# Redesigning an antibody Fv against PqqA binding protein 2

The target is PqqA binding protein 2 from Pseudomonas putida: MNLIDRQQALALGRGLRLDWEPRKACHVLLYAGGIIELNASAGWVLELLDGHSTVATVIDRLAQRFPNVPGLEEDVLAFLEVARAKSWIE

The starting antibody Fv: VH: EVQLVQSGAEVKKPGASVKVSCKASGYTSPSGILHWVRQAPGQGLEWIGGILQLMNTLIYRRKFQGRVTMTADTSTSTVYMELSSLRSEDTAVYYCAREYGGGLAYWGQGTLVTVSS VL: DVQVTQSPSSLSASVGDRVTITCRSSQSVKNQDGKDVFSWYLHKPGKAPQLLIYEASKRASGVPDRFSGSGSGTDFTLTISSLQPEDFATYYCMQNLFFPVTFGQGTKVEIK

The two are predicted to dock like this:
């Protein structure tokens, strides 16, 4: 598994759409075969992936929103590695 | 050594719900997906959904969306799959399985769910 | 959904025979790291499936070297170089790059 480059910009993979599900109060990723429910920080990470902002910038913005969360950067990087391996992001 | 132990067999009537548990022992990486797969009598393997405990991500197949709910209890290393509005065609052996290298390397022993009127 | 077509649906062979089973996915299952997210399983009645091959060609721990996997992208083959009596089972392939995860229909291997 290749490590995520903090200086690269990432975006949602093709055929995926990030949306908000009011009944469950969470972000969802919609794909042709179903739905992925996301926790608050995962939803925020994916919302910030605009194809222009670097991963470093995304992490900085997330840390500002969720201050005093130990290991947040490491969890975000690990999540992005799984998401890339599964083609949720590119 | 990773072991997955599932709850016991269930007999249910149509319209009821069933909740199957899957308890892990041994080391499990938070980046590996735990999958639910079933096999109805005389049929092949059918994927239901999965859970990535890293950032608590729940993946549902459209066929089961609205009828299946997955939850996790990290304090007991247990994942649950609940299937509601049961029909006779939901009769199957239900497996939990944990991913390694994209393959399902560790499997629970299976839970037979029988739906009969 | 990615369709995975497995063939044959069944076969009969003798102990010692070379057996091949093929699968084709409707689109490439190679991820951005260049790995084929494709695997093979052995399944016997009353038991959980057993992983044989992952990443198209890597043998799982404890799997005998008579089992090998090959192929890339869309076309994959499982080979049993010398069939043993314990290899009587149903075999499945699986892609896990795209959700939903999809399995081949299965190949029942019967020993003559």
């Amino acid at each position: 598994m290749n490590l995520i480059d903090r200086q690269q910009a990432l975006a949602l993979g093709r055929g995926l759409r990030l949306d908000w599900e009011p009944r469950k109060a969470c972000h969802v990723l919609l794909y042709a075969g179903g739905i992925i429910e996301l926790n608050a920080s995962a939803g925020w990470v994916l919302e910030l992936l605009d194809g222009h902002s670097t991963v470093a910038t995304v992490i900085d913005r997330l840390a500002q929103r969720f201050p005093n969360v130990p290991g947040l950067e490491e969890d975000v990087l690990a999540f992005l590695e799984v998401a890339r391996a599964k083609s949720w992001i590119e | 050594e990773v072991q997955l132990v599932q709850s016991g067999a269930e007999v249910k009537k149509p319209g009821a719900s069933v909740k199957v548990s899957c308890k892990a022992s041994g080391y499990t990486s938070p980046s590996g997906i735990l999958h639910w797969v079933r096999q109805a009598p005389g049929q092949g393997l059918e994927w239901i959904g999965g859970i990535l405990q890293l950032m608590n991500t729940l993946i549902y197949r459209r066929k089961f969306q609205g009828r299946v709910t997955m939850t996790a209890d990290t304090s007991t290393s247990t994942v649950y799959m609940e299937l509601s509005s049961l029909r006779s065609e939901d009769t199957a052996v239900y497996y939990c399985a944990r991913e390694y290298g994209g393959g399902l390397a560790y499997w629970g022993q299976g839970t037979l769910v029988t739906v009969s009127s | 959904d990615v369709q995975v077509t497995q063939s044959p649906s069944s076969l009969s062979a003798s102990v010692g025979d070379r057996v091949t089973i093929t699968c084709r996915s409707s689109q490439s299952v190679k991820n951005q790291d260049g790995k084929d997210v494709f695997s093979w399983y052995l399944h016997k009645p009353g038991k959980a499936p057993q992983l044989l091959i992952y990443e198209a060609s890597k043998r799982a721990s404890g799997v005998p070297d008579r089992f090998s996997g090959s192929g890339s992208g869309t076309d994959f083959t499982l080979t049993i170089s010398s069939l043993q009596p314990e290899d009587f089972a149903t075999y499945y392939c699986m892609q896990n790059l795209f959700f939903p995860v999809t399995f081949g229909q299965g190949t029942k291997v019967e020993i003559k």

Antibody residues are labelled heavy or light and numbered sequentially along each chain. A structure prediction model supplies every structure and binding outcome here; nothing is measured.

## The site

Heavy CDR-H2 and the adjoining framework pair backbone to backbone with the target strand carrying Ile35 and Glu37. Nearby heavy side chains cover a hydrophobic surface that includes target Phe79, Val82 and Trp88. Light CDR-L1 meets target Asn2 and Arg84, while CDR-L3 and CDR-H3 converge on target Lys86.

## Step 1: heavy Met55 to Phe, heavy Leu58 to Lys

Q: Is this double variant a stronger predicted binder than the start?

A: No, it is predicted to be far weaker, and the start remains the running best. Heavy Met55 rests against target Ser41, Ala42 and Phe79, while heavy Leu58 pairs its backbone with target Glu37. The variant cannot be placed reliably on the target, so contacts cannot show which substitution is responsible.

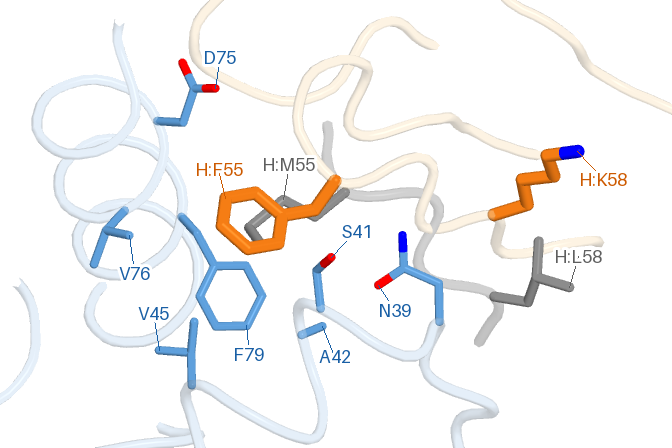
Heavy Met55 to Phe and Leu58 to Lys, with old side chains gray, new ones orange, and target residues including Asn39, Ala42 and Phe79 blue. Each close-up shows one of several predicted models, with close polar atoms joined by dashes; the text goes by what most predictions agree on, which may be fewer bonds.

## Step 2: light Phe99 to Met

Q: Is this variant modelled to bind more tightly than the running best?

A: Yes, far more tightly in the model, and it becomes the running best. In CDR-L3, phenylalanine contacts target Tyr31, Lys86 and Trp88; methionine keeps Tyr31 and Lys86. Since contacts are lost here and elsewhere, the gain may come from a flexible chain fitting more comfortably than a rigid ring.

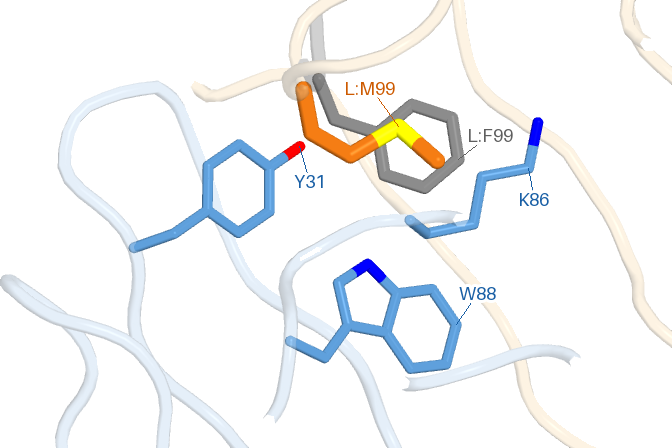
Light Phe99 to Met beside target Tyr31, Lys86 and Trp88.

## Step 3: light Asp33 to Gln

Q: Does this substitution help or hurt predicted binding?

A: Neither, so the running best stays. The CDR-L1 aspartate forms a salt bridge with target Arg84 and a hydrogen bond with target Asn2. Glutamine gives up both and simply leans on Asn2, suggesting those bonds contribute little on balance.

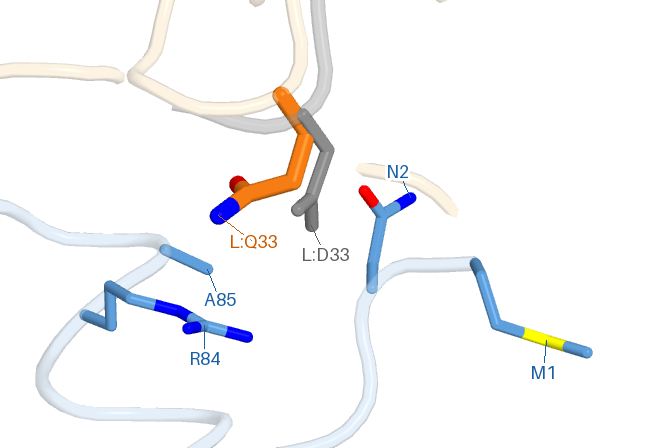
Light Asp33 to Gln near target Asn2 and Arg84.

## Step 4: heavy Thr57 to Ala

Q: Up, down, or flat: predicted binding after this substitution?

A: Down, so threonine stays. Both residues touch target Trp88 from CDR-H2, but alanine presumably fills less of the space beside it. Light Met99 also loses touch with target Lys86.

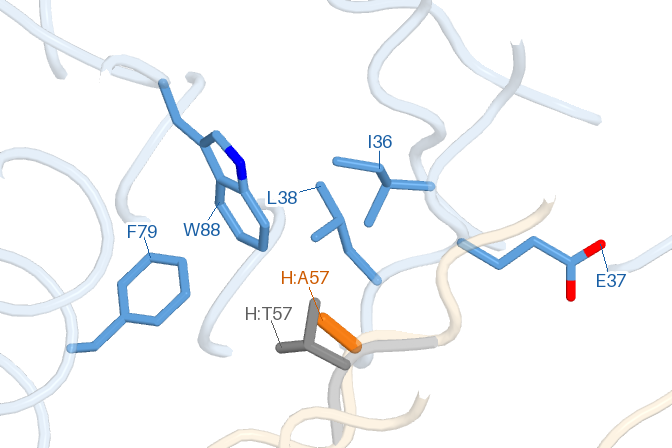
Heavy Thr57 to Ala among target Leu38, Phe79 and Trp88.

## Step 5: heavy Met55 to Phe, light Asp33 to Asn, light Met99 to Phe

Q: Is it fair to say this variant outperforms the running best in predicted binding?

A: No, it underperforms badly and is dropped. The model finds no dependable arrangement, leaving no new contacts to read. Undoing step 2 probably costs something. Heavy Phe55 also appears in the similarly unplaceable step 1 variant, hinting that its ring fits poorly where methionine lies against target Ala42, Val76 and Phe79.

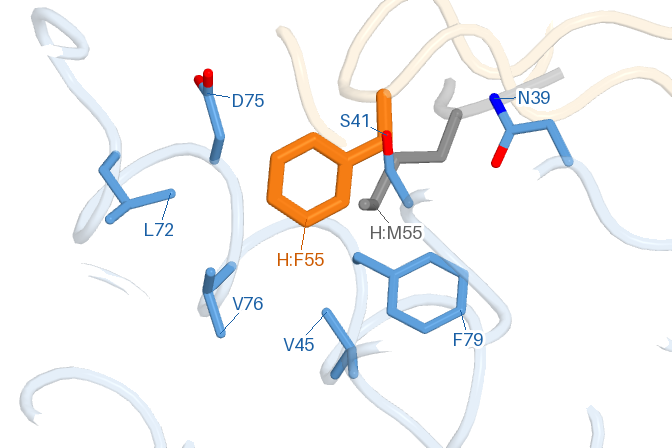
Heavy Met55 to Phe with target Asn39, Val76 and Phe79.

## Step 6: heavy Glu99 to Trp, light Asn96 to Asp

Q: I need a predicted binder at least as good as the running best. Does this variant clear that bar?

A: No, it falls short. Beforehand, target Lys86 has a salt bridge with heavy Glu99 and a hydrogen bond with light Asn96. Afterwards, light Asp96 supplies the salt bridge and the CDR-H3 tryptophan only grazes the lysine. Either the relocated charge or the added bulk could be the cost.

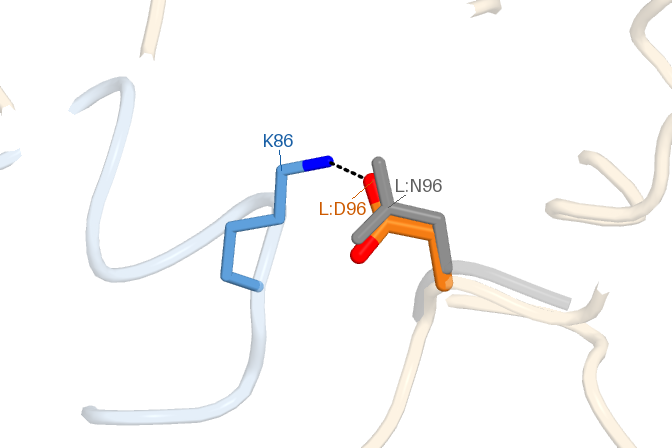
Light Asn96 to Asp beside target Lys86.

## Step 7: heavy Leu58 to Trp

Q: Is the tryptophan variant expected to be a stronger binder?

A: No, it is predicted to be much weaker, and leucine stays. Backbone pairing with target Glu37 survives, and the ring adds contact with that residue. However, heavy Leu54 loses target Phe79, and CDR-L3 loses some contacts with target Lys86 and Ser87. A bulky ring at the strand edge may shift how the antibody sits.

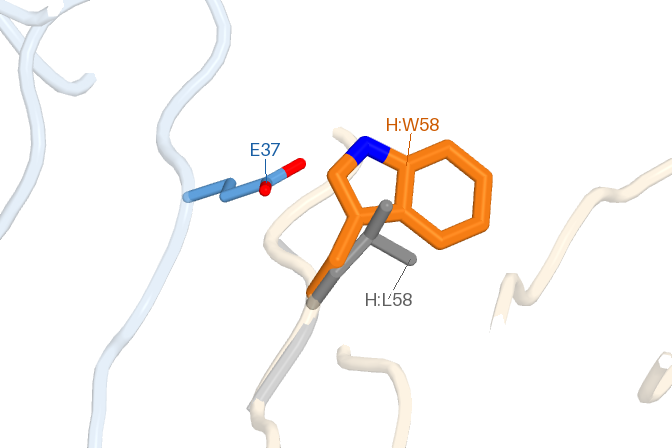
Heavy Leu58 to Trp beside target Glu37.

## Step 8: heavy Leu54 to Tyr, light Lys35 to Phe, light Met99 to Ala

Q: Does the model have this variant binding more tightly than the running best?

A: No, far less tightly, so it is discarded. Tyrosine retains leucine's contacts with target Asp75, Ala78 and Phe79 and adds hydrogen bonds to target Glu74 and Asp75. Light position 35 stays peripheral, while light Ala99 keeps target Tyr31 but loses Lys86. Heavy Tyr60 and Arg62 also lose backbone hydrogen bonds. These losses may outweigh the new bonds, though no substitution can be singled out.

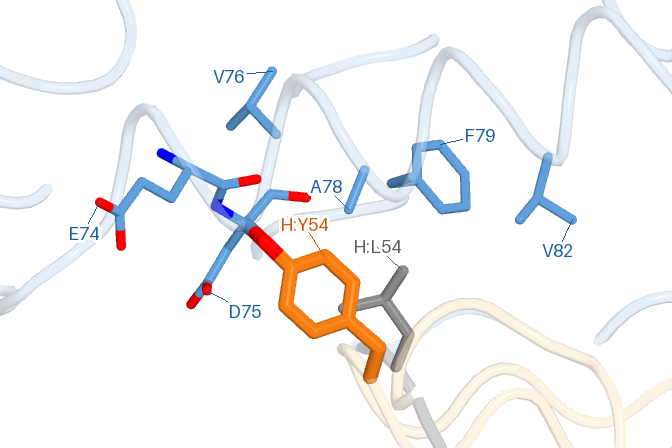
Heavy Leu54 to Tyr with target Glu74, Asp75, Ala78 and Phe79.

## Step 9: heavy Ile33 to Glu, heavy Met55 to His, heavy Glu99 to Gln

Q: Does this combination help or hurt computed binding?

A: It hurts greatly and is not kept. The salt bridge to target Lys86 moves from heavy position 99 to heavy Glu33 in CDR-H1. Histidine retains target Asn39 and Phe79 and reaches Ala78, but loses Ser41, Ala42 and Val76. A poorer fit there is plausible, though the charge move could also contribute.

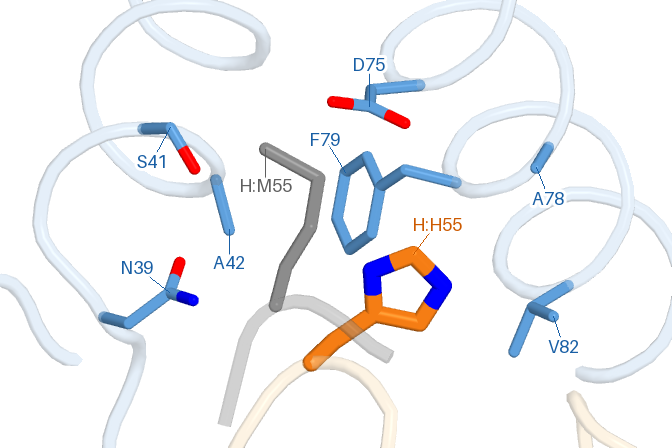
Heavy Met55 to His near target Asn39, Ala42, Ala78 and Phe79.

## Step 10: heavy Asn56 to Ser, light Leu97 to Gln

Q: Up, down, or flat: modelled binding after this pair?

A: Up, and both enter the running best. The old residues only skim the target. Now heavy Ser56 sits against target Asn39, and light Gln97 hydrogen bonds to target Ser87, something leucine's side chain cannot do. Either substitution, or both, could supply the gain.

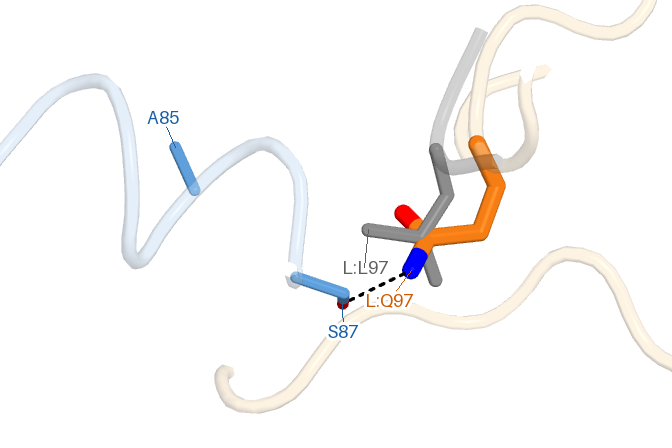
Light Leu97 to Gln near target Ala85 and Ser87.

## Step 11: heavy Leu58 to His, light Asp33 to Gln

Q: Can we say this variant outperforms the running best in predicted binding?

A: No, it underperforms and is set aside. Histidine preserves the backbone bond to target Glu37. Glutamine trades the salt bridge with target Arg84 for a hydrogen bond to target Asn2. Because that substitution is neutral in step 3, suspicion leans toward histidine, although the surrounding design has since changed.

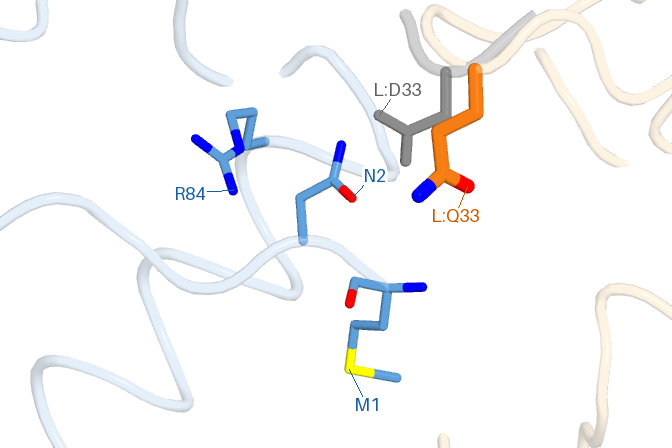
Light Asp33 to Gln with target Met1, Asn2 and Arg84.

## Step 12: light Met99 to Phe

Q: I need predicted binding that at least matches the running best. Does this reversal clear the bar?

A: No, it falls far short, and methionine stays. Both side chains contact target Tyr31 and Trp88, but phenylalanine touches target Lys86 in place of Ile36. Heavy Leu52 and Leu54 each lose some contact with the target helix. As in step 2, the ring seems harder to accommodate.

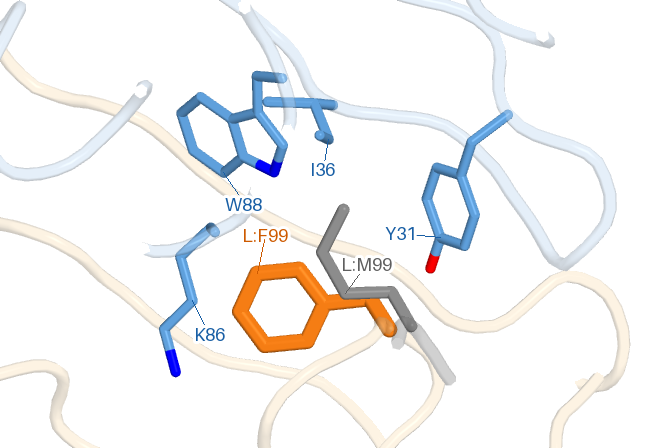
Light Met99 to Phe among target Tyr31, Ile36, Lys86 and Trp88.

## Step 13: heavy Thr57 to Val, heavy Ala105 to Arg, light Gln32 to Glu

Q: Is this triple variant a stronger predicted binder?

A: No, it is predicted to bind about as well, so the running best stands. Valine, similar in shape to threonine, keeps target Trp88 and adds Leu38 and Phe79. Heavy position 105 makes no lasting contact either way. Light Glu32 swaps hydrogen bonds to the target backbone for a salt bridge with target Arg84, while light Asp33 loses its own. Gains and losses may cancel.

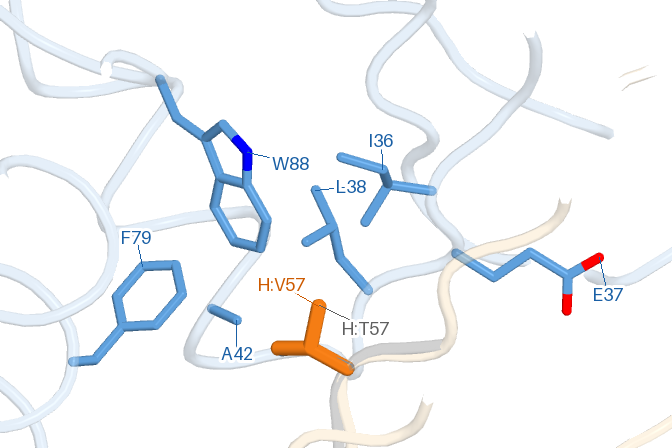
Heavy Thr57 to Val near target Leu38, Phe79 and Trp88.

## Step 14: heavy Pro30 to Arg, heavy Ser56 to Asp, heavy Leu58 to Lys

Q: Do these substitutions help or hurt predicted binding?

A: They help, and all are kept. Where proline has no stable contact, heavy Arg30 reaches from CDR-H1 to form a salt bridge with target Asp75. Heavy Asp56 touches target Asn39 more lightly than serine does, but heavy Met55 gains backbone pairing with it. Heavy Lys58 retains the backbone bond to target Glu37 and may complement its charge, though no salt bridge appears. The credit cannot be divided, but lysine's presence here casts further suspicion on heavy Phe55 in step 1.

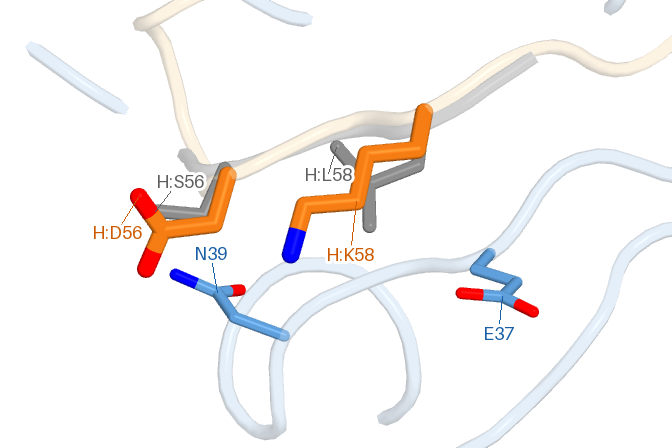
Heavy Leu58 to Lys and Ser56 to Asp beside target Glu37 and Asn39.

## The resulting design

The overall best is the step 14 design: VH: EVQLVQSGAEVKKPGASVKVSCKASGYTSRSGILHWVRQAPGQGLEWIGGILQLMDTKIYRRKFQGRVTMTADTSTSTVYMELSSLRSEDTAVYYCAREYGGGLAYWGQGTLVTVSS VL: DVQVTQSPSSLSASVGDRVTITCRSSQSVKNQDGKDVFSWYLHKPGKAPQLLIYEASKRASGVPDRFSGSGSGTDFTLTISSLQPEDFATYYCMQNQFMPVTFGQGTKVEIK

It differs from the start by heavy Arg30, Asp56 and Lys58 and light Gln97 and Met99. It is predicted to bind far better, with a confidently modelled interface.

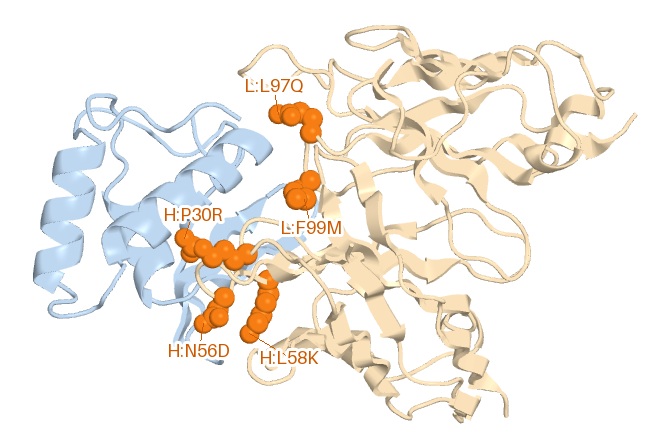
The final complex, with the target pale blue, the antibody pale orange, and side chains that differ from the start as orange spheres.

## What this target wants

The predictions favor an interface built on backbone pairing of heavy positions 58 and 60 with target Glu37 and Ile35, flanked by flexible hydrophobic side chains. The clearest preference is methionine over phenylalanine at light 99, beside target Tyr31 and Trp88. Methionine also looks suitable at heavy 55, although it is never replaced alone. Heavy 57 fares better with threonine than alanine, and valine appears tolerable.

Around that core, the favored design pairs heavy Glu99 and light Asn96 with target Lys86, light Gln97 with target Ser87, and heavy Arg30 with target Asp75, all tested only in combinations. The charge at light 33 appears dispensable.

The predictions argue against tryptophan at heavy 58 and, more tentatively, against histidine there, rings at heavy 55, and moving the acidic partner of target Lys86. Extra contacts alone do not guarantee better predicted binding.